Client: The target is the Phage-Barnase-EndoU-ColicinE5/D-RelE like nuclease 3 domain-containing protein, from Archaea.

Target sequence: MDIVFEINDRRGKKIFLTNKQEKHIITRHSDVKLENVRETIIDPLIIKKDKLDDDLNYYYKYDKIKKEYLLVVVKYLNGKGFILTSFYIKNIRK

Starting nanobody, numbered sequentially: QVQLVESGGGLVQAEGSLRLSCLVSGDTLNVEIMGWYRQAPGKQREFVARITFGDYISYADSVRGRFTISKDNSKKTLYLQMGSLQPEDTAVYYCRLLADRFYWGQGTQVTVSS

Predicted starting complex, target first:
């Protein structure tokens, strides 16, 4: 599994983006830039945890030009995070 | 906007197999994450398996190696192949989609007899 980048979250846990997931994001969500994905992990507006305890975390950062939030979905497993997808949405999920 | 209908539940003997289906209808352009969850009597709903549009798959530890999640985009269907079933797998199984919001199906009952 090839890693495109690795970054520490706010707690110091390593978060990885794989080549496979980069390809998915770029192909399906062509307006998403990897620089903005990285910035959303480093400096999120808010992080929401999935209520069903499956280690999904939802990172949000507002984009003033698009007037939308970049959502980055991270799965944590064994102290590491893996980016599952990223796309723009109009509202933060409850 | 998006509707989910589960099917394939029923009564099965321990060590048996079942295949659940979740038919997705409506506007599916933004569906990114699909998953199966279950709720046993008197317990909280729990995660079972998840697949992303990009085919990243995750399982709960309790089902790893026994259950297989898959999807068929042309049929707009999410599947859960359940093998080596045990009485502890008895629950209502729900599919869930993440798109602009979470969408849930109504659930399908799986009962595993000893």
């Amino acid at each position: 599994m090839d890693i495109v980048f690795e970054i520490n979250d706010r707690r110091g846990k390593k978060i990885f983006l794989t080549n496979k997931q980069e390809k998915h994001i770029i192909t399906r969500h062509s307006d998403v830039k990897l620089e903005n994905v990285r910035e959303t992990i480093i400096d999120p507006l808010i992080i929401k945890k999935d209520k069903l305890d499956d280690d999904l975390n939802y990172y949000y950062k507002y984009d003033k030009i698009k007037k939308e939030y970049l959502l980055v979905v991270v799965k944590y497993l064994n102290g590491k995070g893996f980016i599952l997808t990223s796309f723009y949405i109009k509202n933060i999920r409850k | 906007q998006v509707q989910l209908v589960e099917s394939g539940g029923g009564l099965v003997q321990a060590e048996g197999s079942l295949r659940l289906s979740c038919l997705v209808s409506g506007d599916t352009l933004n569906v990114e994450i699909m998953g199966w969850y279950r709720q046993a009597p008197g317990k909280q709903r729990e995660f079972v398996a998840r697949i992303t549009f990009g085919d990243y798959i995750s399982y709960a530890d309790s089902v790893r190696g026994r259950f297989t999640i898959s999807k068929d985009n042309s049929k707009k269907t999410l599947y859960l192949q359940m093998g080596s079933l045990q009485p502890e797998d008895t629950a209502v199984y729900y599919c869930r989609l993440l798109a602009d919001r979470f969408y849930w199906g109504q659930g399908t009952q799986v009962t595993v007899s000893s």

Consultant: All structures and binding outcomes here are computed, not measured.

Client: The binder's F53, in CDR2, rests against target H24 and R28, while D100 in CDR3 grazes target R93. How does F53W+D100R look for binding?

Consultant: Unremarkable, with predicted binding about unchanged. W53 keeps both partners, R100 only brushes target I89 and R93, and binder Y56 now touches target K75. The starting design remains the incumbent.

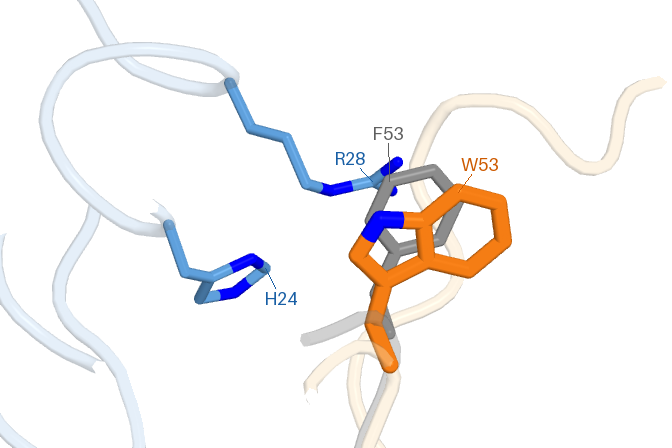
F53W beside target H24 and R28, with the old side chain gray, the new one orange and target residues blue. In every panel, a dashed line is a polar contact in that particular model; some don't hold up in repeat predictions, and the text doesn't count them.

Client: E32 in CDR1 hydrogen-bonds to target H24, H29 and T85, forms a salt bridge with R28 and lies against F87. If we make E32Y+F53Y, do we lose affinity?

Consultant: Yes, predicted affinity falls sharply. No reliable pose emerges, so new contacts cannot be described. Losing the carboxylate that ties those polar partners together is a plausible cause, though two residues change at once.

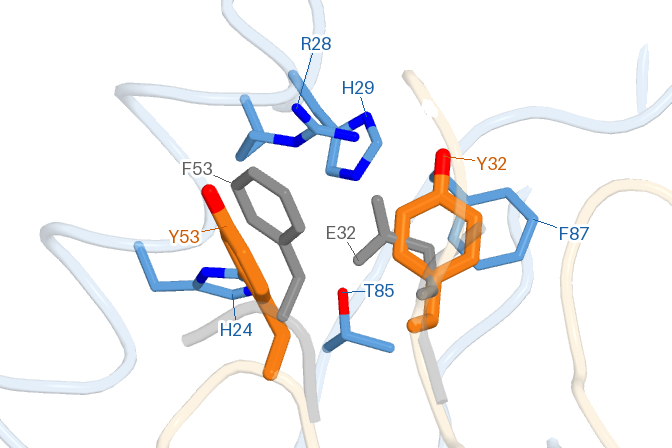
E32Y+F53Y with target H24, R28, H29, T85 and F87.

Client: Describe how F53W alone, replacing the ring against target H24 and R28, binds compared with the incumbent.

Consultant: It is predicted to bind much as the incumbent does. The indole covers the same two residues, and binder Y56 again reaches target K75. A larger ring apparently adds little.

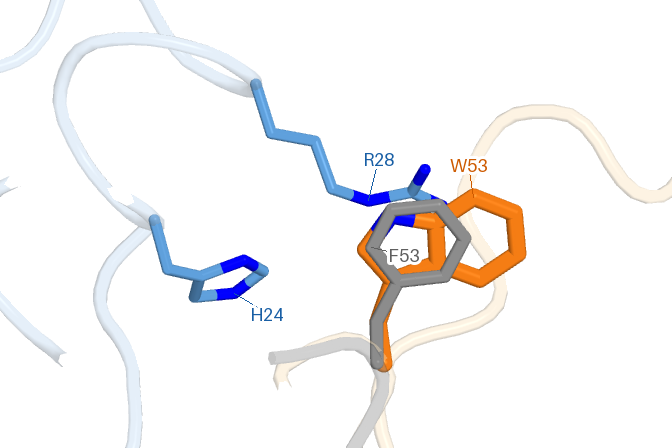
F53W next to target H24 and R28.

Client: V31 in CDR1 makes a backbone hydrogen bond to target R28, which F53 also contacts. How does V31Y+F53W look?

Consultant: Predicted binding is essentially level. W53 sits as before, while Y31 loses the hydrogen bond and barely reaches R28. That bond seems dispensable in this candidate.

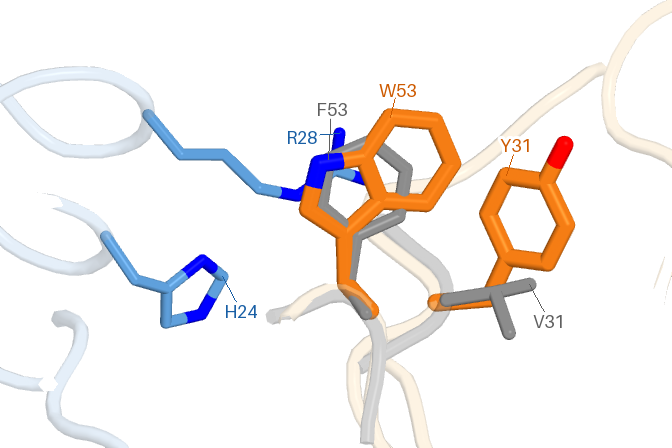
V31Y+F53W near target H24 and R28.

Client: R96 in CDR3 forms a salt bridge with target D50. Does R96K cost affinity?

Consultant: Yes, modelled affinity drops. Lysine still pairs with D50, so the contacts don't explain the loss. Arginine's broad guanidinium group may engage the carboxylate better than a single amine does. R96 stays.

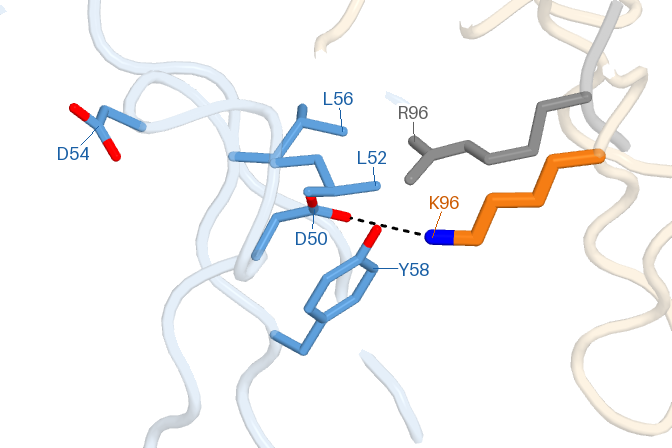
R96K among target D50, L52, D54, L56 and Y58.

Client: T28 in CDR1 only skims target R28. How does the T28D variant compare with the incumbent?

Consultant: It is expected to bind about equally. D28 finds no lasting partner, and binder L29 loses its backbone hydrogen bond to target R28. The added charge probably sits too far out to help.

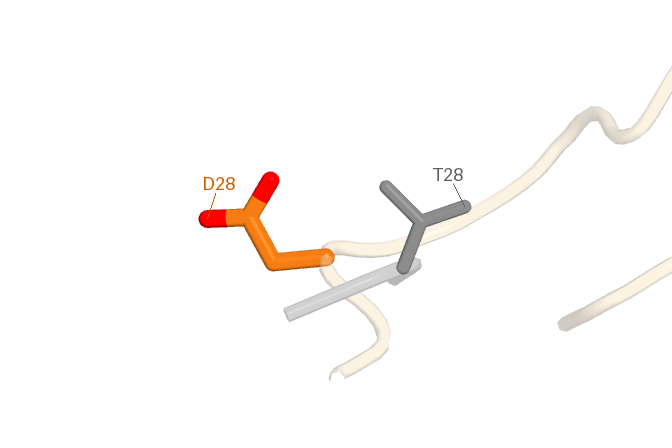
T28D, with the old binder laid onto the new pose and no target residue close enough to draw.

Client: How does F53Y alone look, adding a hydroxyl to the ring against target H24 and R28?

Consultant: Neutral, with computed binding about the same. Y53 keeps the packing and adds a hydrogen bond to R28, without evident benefit. This points to E32Y as the likely cause of the large loss in E32Y+F53Y.

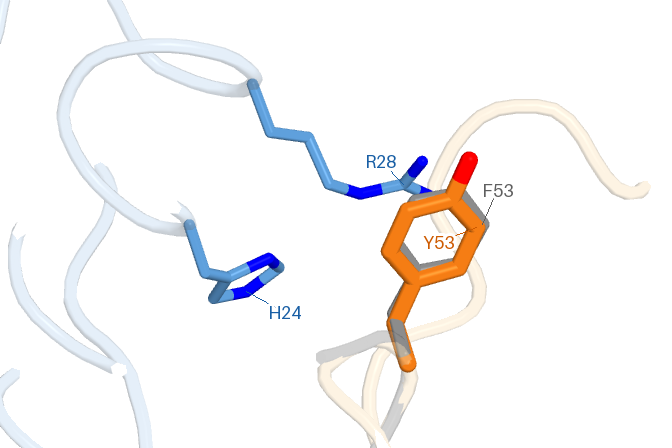
F53Y beside target H24 and R28.

Client: F102 in CDR3 lies against target Y58 and R93. If we make F102D, do we lose affinity?

Consultant: No, we are predicted to gain it. D102 forms a salt bridge with R93, and binder Y56 picks up target K75. Charge pairing appears to be worth more here than aromatic packing, even though binder R96 now lies near the likewise positive R93. This candidate becomes the incumbent.

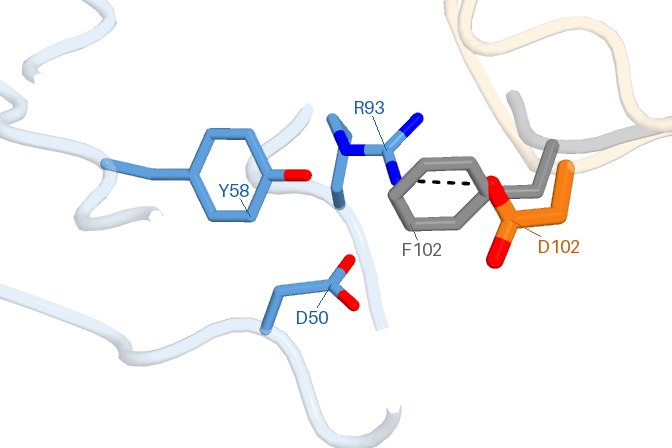
F102D with target D50, Y58 and R93.

Client: In CDR2, T52 contacts target L84, and G54 lightly touches target K20 and H24. Describe how T52H+G54L binds relative to the incumbent.

Consultant: Far more weakly, by prediction. H52 stays against L84 and hydrogen-bonds to its backbone, while L54 leans on K20. Despite those contacts, two larger side chains may crowd the loop against the target. Neither mutation can be blamed separately.

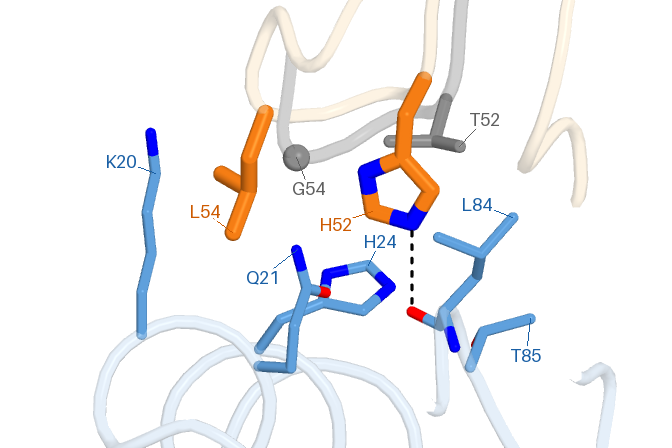
T52H+G54L near target K20, Q21, H24, L84 and T85.

Client: L29 in CDR1 has no stable target contact in the incumbent, and G54 just reaches target K20 and H24. How does L29E+G54S look?

Consultant: Promising: predicted binding improves. E29 makes a backbone hydrogen bond to target R28. S54 makes one to K20, also hydrogen-bonds to Q21 and nestles against H24. A small polar residue seems suited to this polar helix, though the credit belongs to the pair. Both join F102D in the new incumbent.

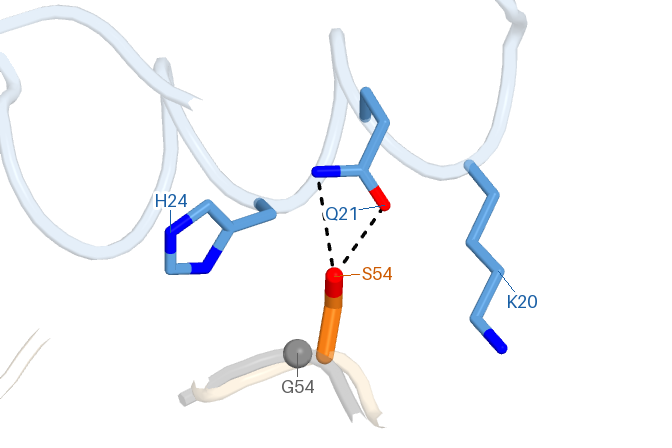
G54S beside target K20, Q21 and H24.

Client: D100 makes only glancing contact with target I89 and R93. Do we lose affinity with D100L?

Consultant: Yes, predicted affinity falls steeply. L100 settles against I89, but binder I33 loses target V73. The contacts hardly explain so large a drop. Lost charge alone is a doubtful explanation, since arginine was tolerated here alongside F53W in the starting design. The loop may prefer a polar residue.

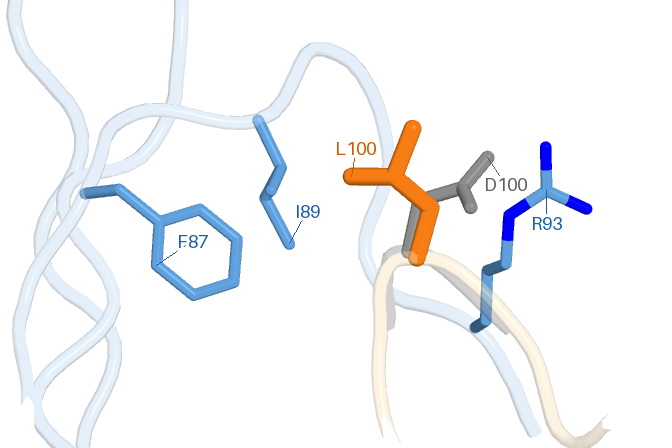
D100L with target F87, I89 and R93.

Client: F53 covers target H24 and R28, and D102 pairs with target R93. How does F53R+D102Y compare with the incumbent?

Consultant: It is modelled as binding much more weakly. R53 keeps the packing but brings positive charge beside R28, and Y102 only grazes target D50, Y58 and R93. Binder V31 loses its hydrogen bond to R28, E32 its salt bridge, and I33 its contact with target V73. Repulsion and the missing R93 pairing could both contribute.

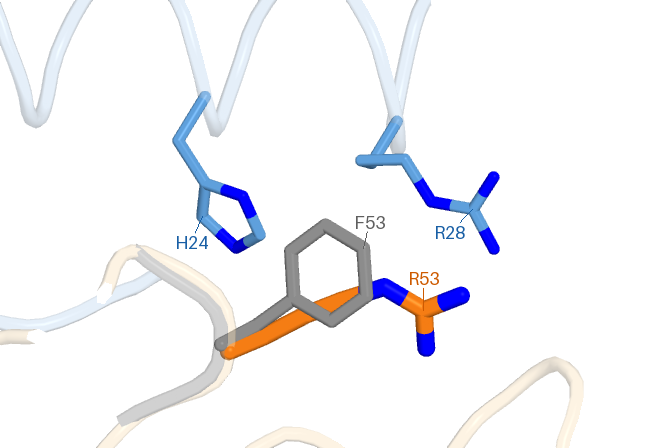
F53R next to target H24 and R28.

Client: S58 in CDR2 hydrogen-bonds to target K75. How does S58E look for binding?

Consultant: Little changes in predicted binding. E58 lies against K75 and forms a salt bridge with it, but also approaches the negative target D53, which loses its contacts with binder framework residues Y37 and F47. Gain and cost may cancel, and S58 stays.

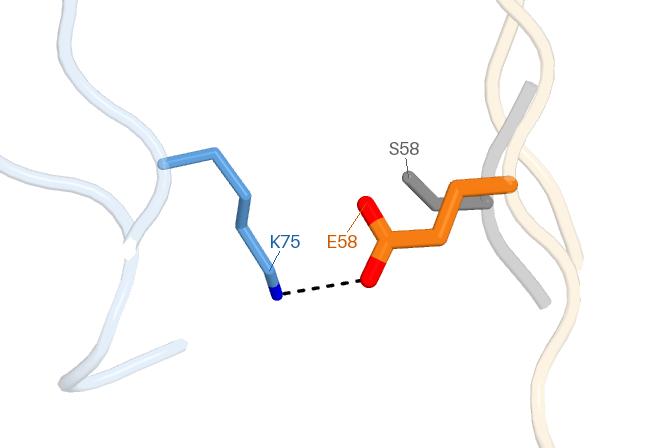
S58E beside target K75.

Client: A99 in CDR3 makes a backbone hydrogen bond to target R93. If we make A99G, does affinity suffer?

Consultant: Yes, computed affinity declines. The hydrogen bond survives, but binder I33 loses target V73. Glycine may loosen a loop that alanine's methyl group helps hold in shape.

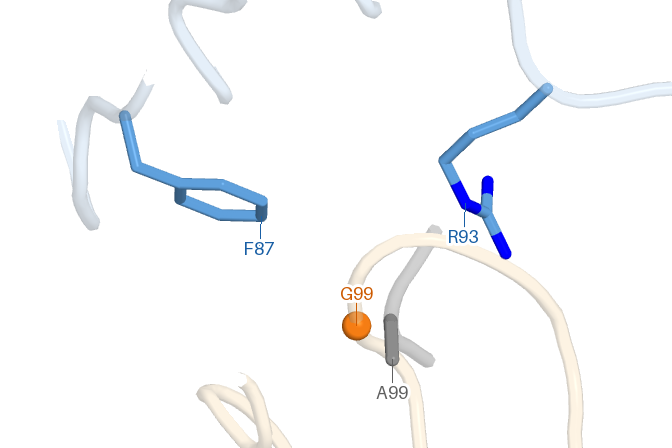
A99G near target F87 and R93.

Client: F53 still rests on target H24 and R28. Describe how F53W binds in the current incumbent's background.

Consultant: About as well as the incumbent, the predictions say. W53 meets the same partners, so extra ring area seems to bring nothing even with serine next door. F53 is kept.

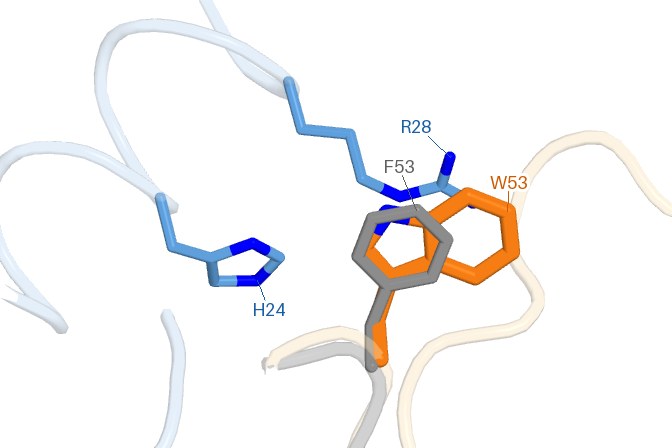
F53W against target H24 and R28.

Client: V31 has its backbone hydrogen bond to target R28, and Y56 in CDR2 lies on target K75 and L84. How does V31I+Y56D look?

Consultant: Encouraging, with stronger binding predicted. I31 keeps the bond, while D56 forms a salt bridge with K75 and still touches L84. Binder Y37 loses target D53, and binder R50 loses a salt bridge with target D55. The new charge pair is a plausible source of the gain, but neither mutation is tested alone. Both enter the incumbent.

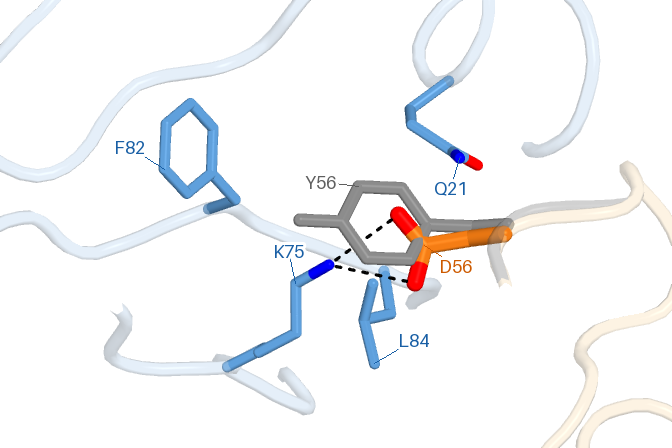
Y56D among target Q21, K75, F82 and L84.

Client: S54 bonds to target K20 and Q21 and touches H24, while D100 now sits against target I89. Do we lose affinity with S54P+D100E?

Consultant: Yes, affinity is predicted to fall. P54 keeps only H24, and E100 barely reaches target I89 and R93. Binder D55 gains a salt bridge with K20 and E32 packs against H24, but E29 and E32 lose bonds to target R28, and E32 leaves target F87. Proline has neither a hydroxyl nor a backbone NH, which may matter, although D100E could share the blame.

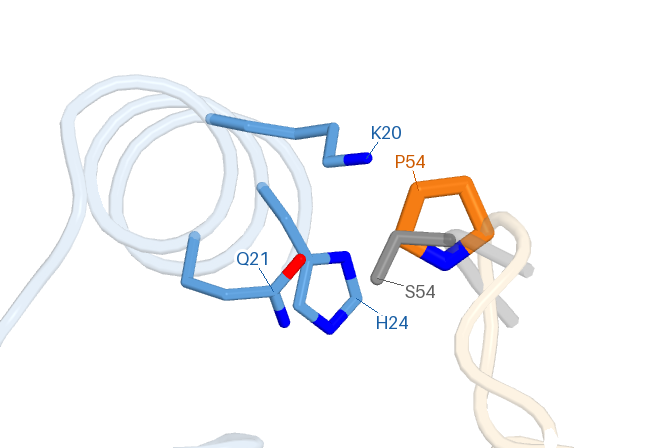
S54P beside target K20, Q21 and H24.

Client: E32 holds target H24, R28, H29 and T85 and touches F87, and A99 bonds through its backbone to target R93. How does E32F+A99S compare with the incumbent?

Consultant: It is expected to bind more weakly. S99 keeps its bond, while F32 trades the polar network for packing against target Y58, V73, T85, F87 and R93. Binder I33 shifts from target V73 to L56, binder L98 loses Y58 and R93, and binder Y37 regains target D53. As with tyrosine, a ring seems a poor substitute for the carboxylate, though A99S may contribute.

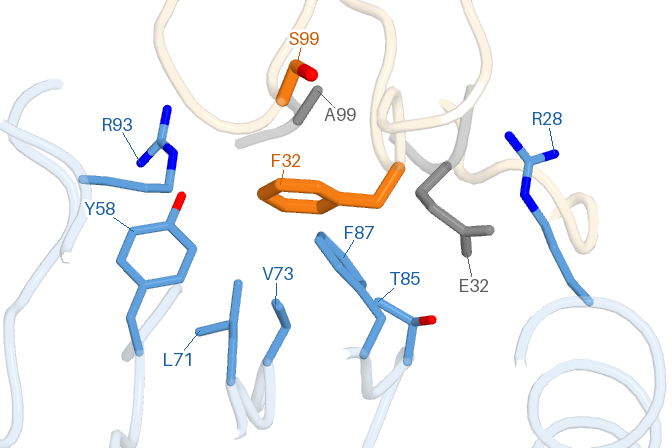
E32F+A99S with target R28, Y58, L71, V73, T85, F87 and R93.

Client: Which design comes out best overall?

Consultant: The one carrying L29E+V31I+G54S+Y56D+F102D. It has a confidently modelled interface and is predicted to bind far better than the start.

Final sequence: QVQLVESGGGLVQAEGSLRLSCLVSGDTENIEIMGWYRQAPGKQREFVARITFSDDISYADSVRGRFTISKDNSKKTLYLQMGSLQPEDTAVYYCRLLADRDYWGQGTQVTVSS

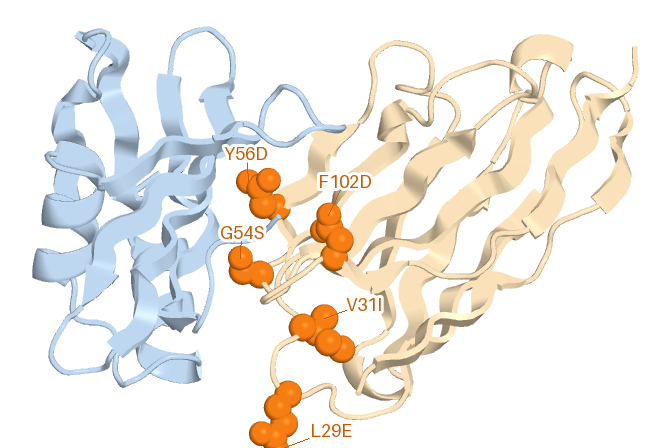
The whole final complex, with the target pale blue, the binder pale orange and side chains that differ from the start as orange spheres.

Client: What does this target want from a binder?

Consultant: The predictions favor acidic side chains placed directly at its basic residues: E32 at target R28, with hydrogen bonds to H24, H29 and T85, D56 at target K75, and D102 at target R93. The last has the cleanest evidence for a gain. Placement matters, since acids at binder positions 28 and 58 bring no predicted benefit. Opposite target D50, arginine at 96 is favored over lysine.

Against the target's helix, they favor an aromatic at binder position 53, with F, Y and W about equal, and a small polar serine at 54. Binder residues 29, 31 and 99 contribute backbone hydrogen bonds. Packing comes from binder I33 on target V73, T52 on L84, L98 on Y58 and R93, and framework Y37, R45 and W104 around L52. Several weaker candidates lose the I33 contact, so it looks worth preserving.

The predictions argue against glycine at binder position 99 and leucine at 100. Less certainly, because these come in pairs of mutations, they disfavor rings at 32, arginine at 53, added bulk at 52 and 54, and proline at 54.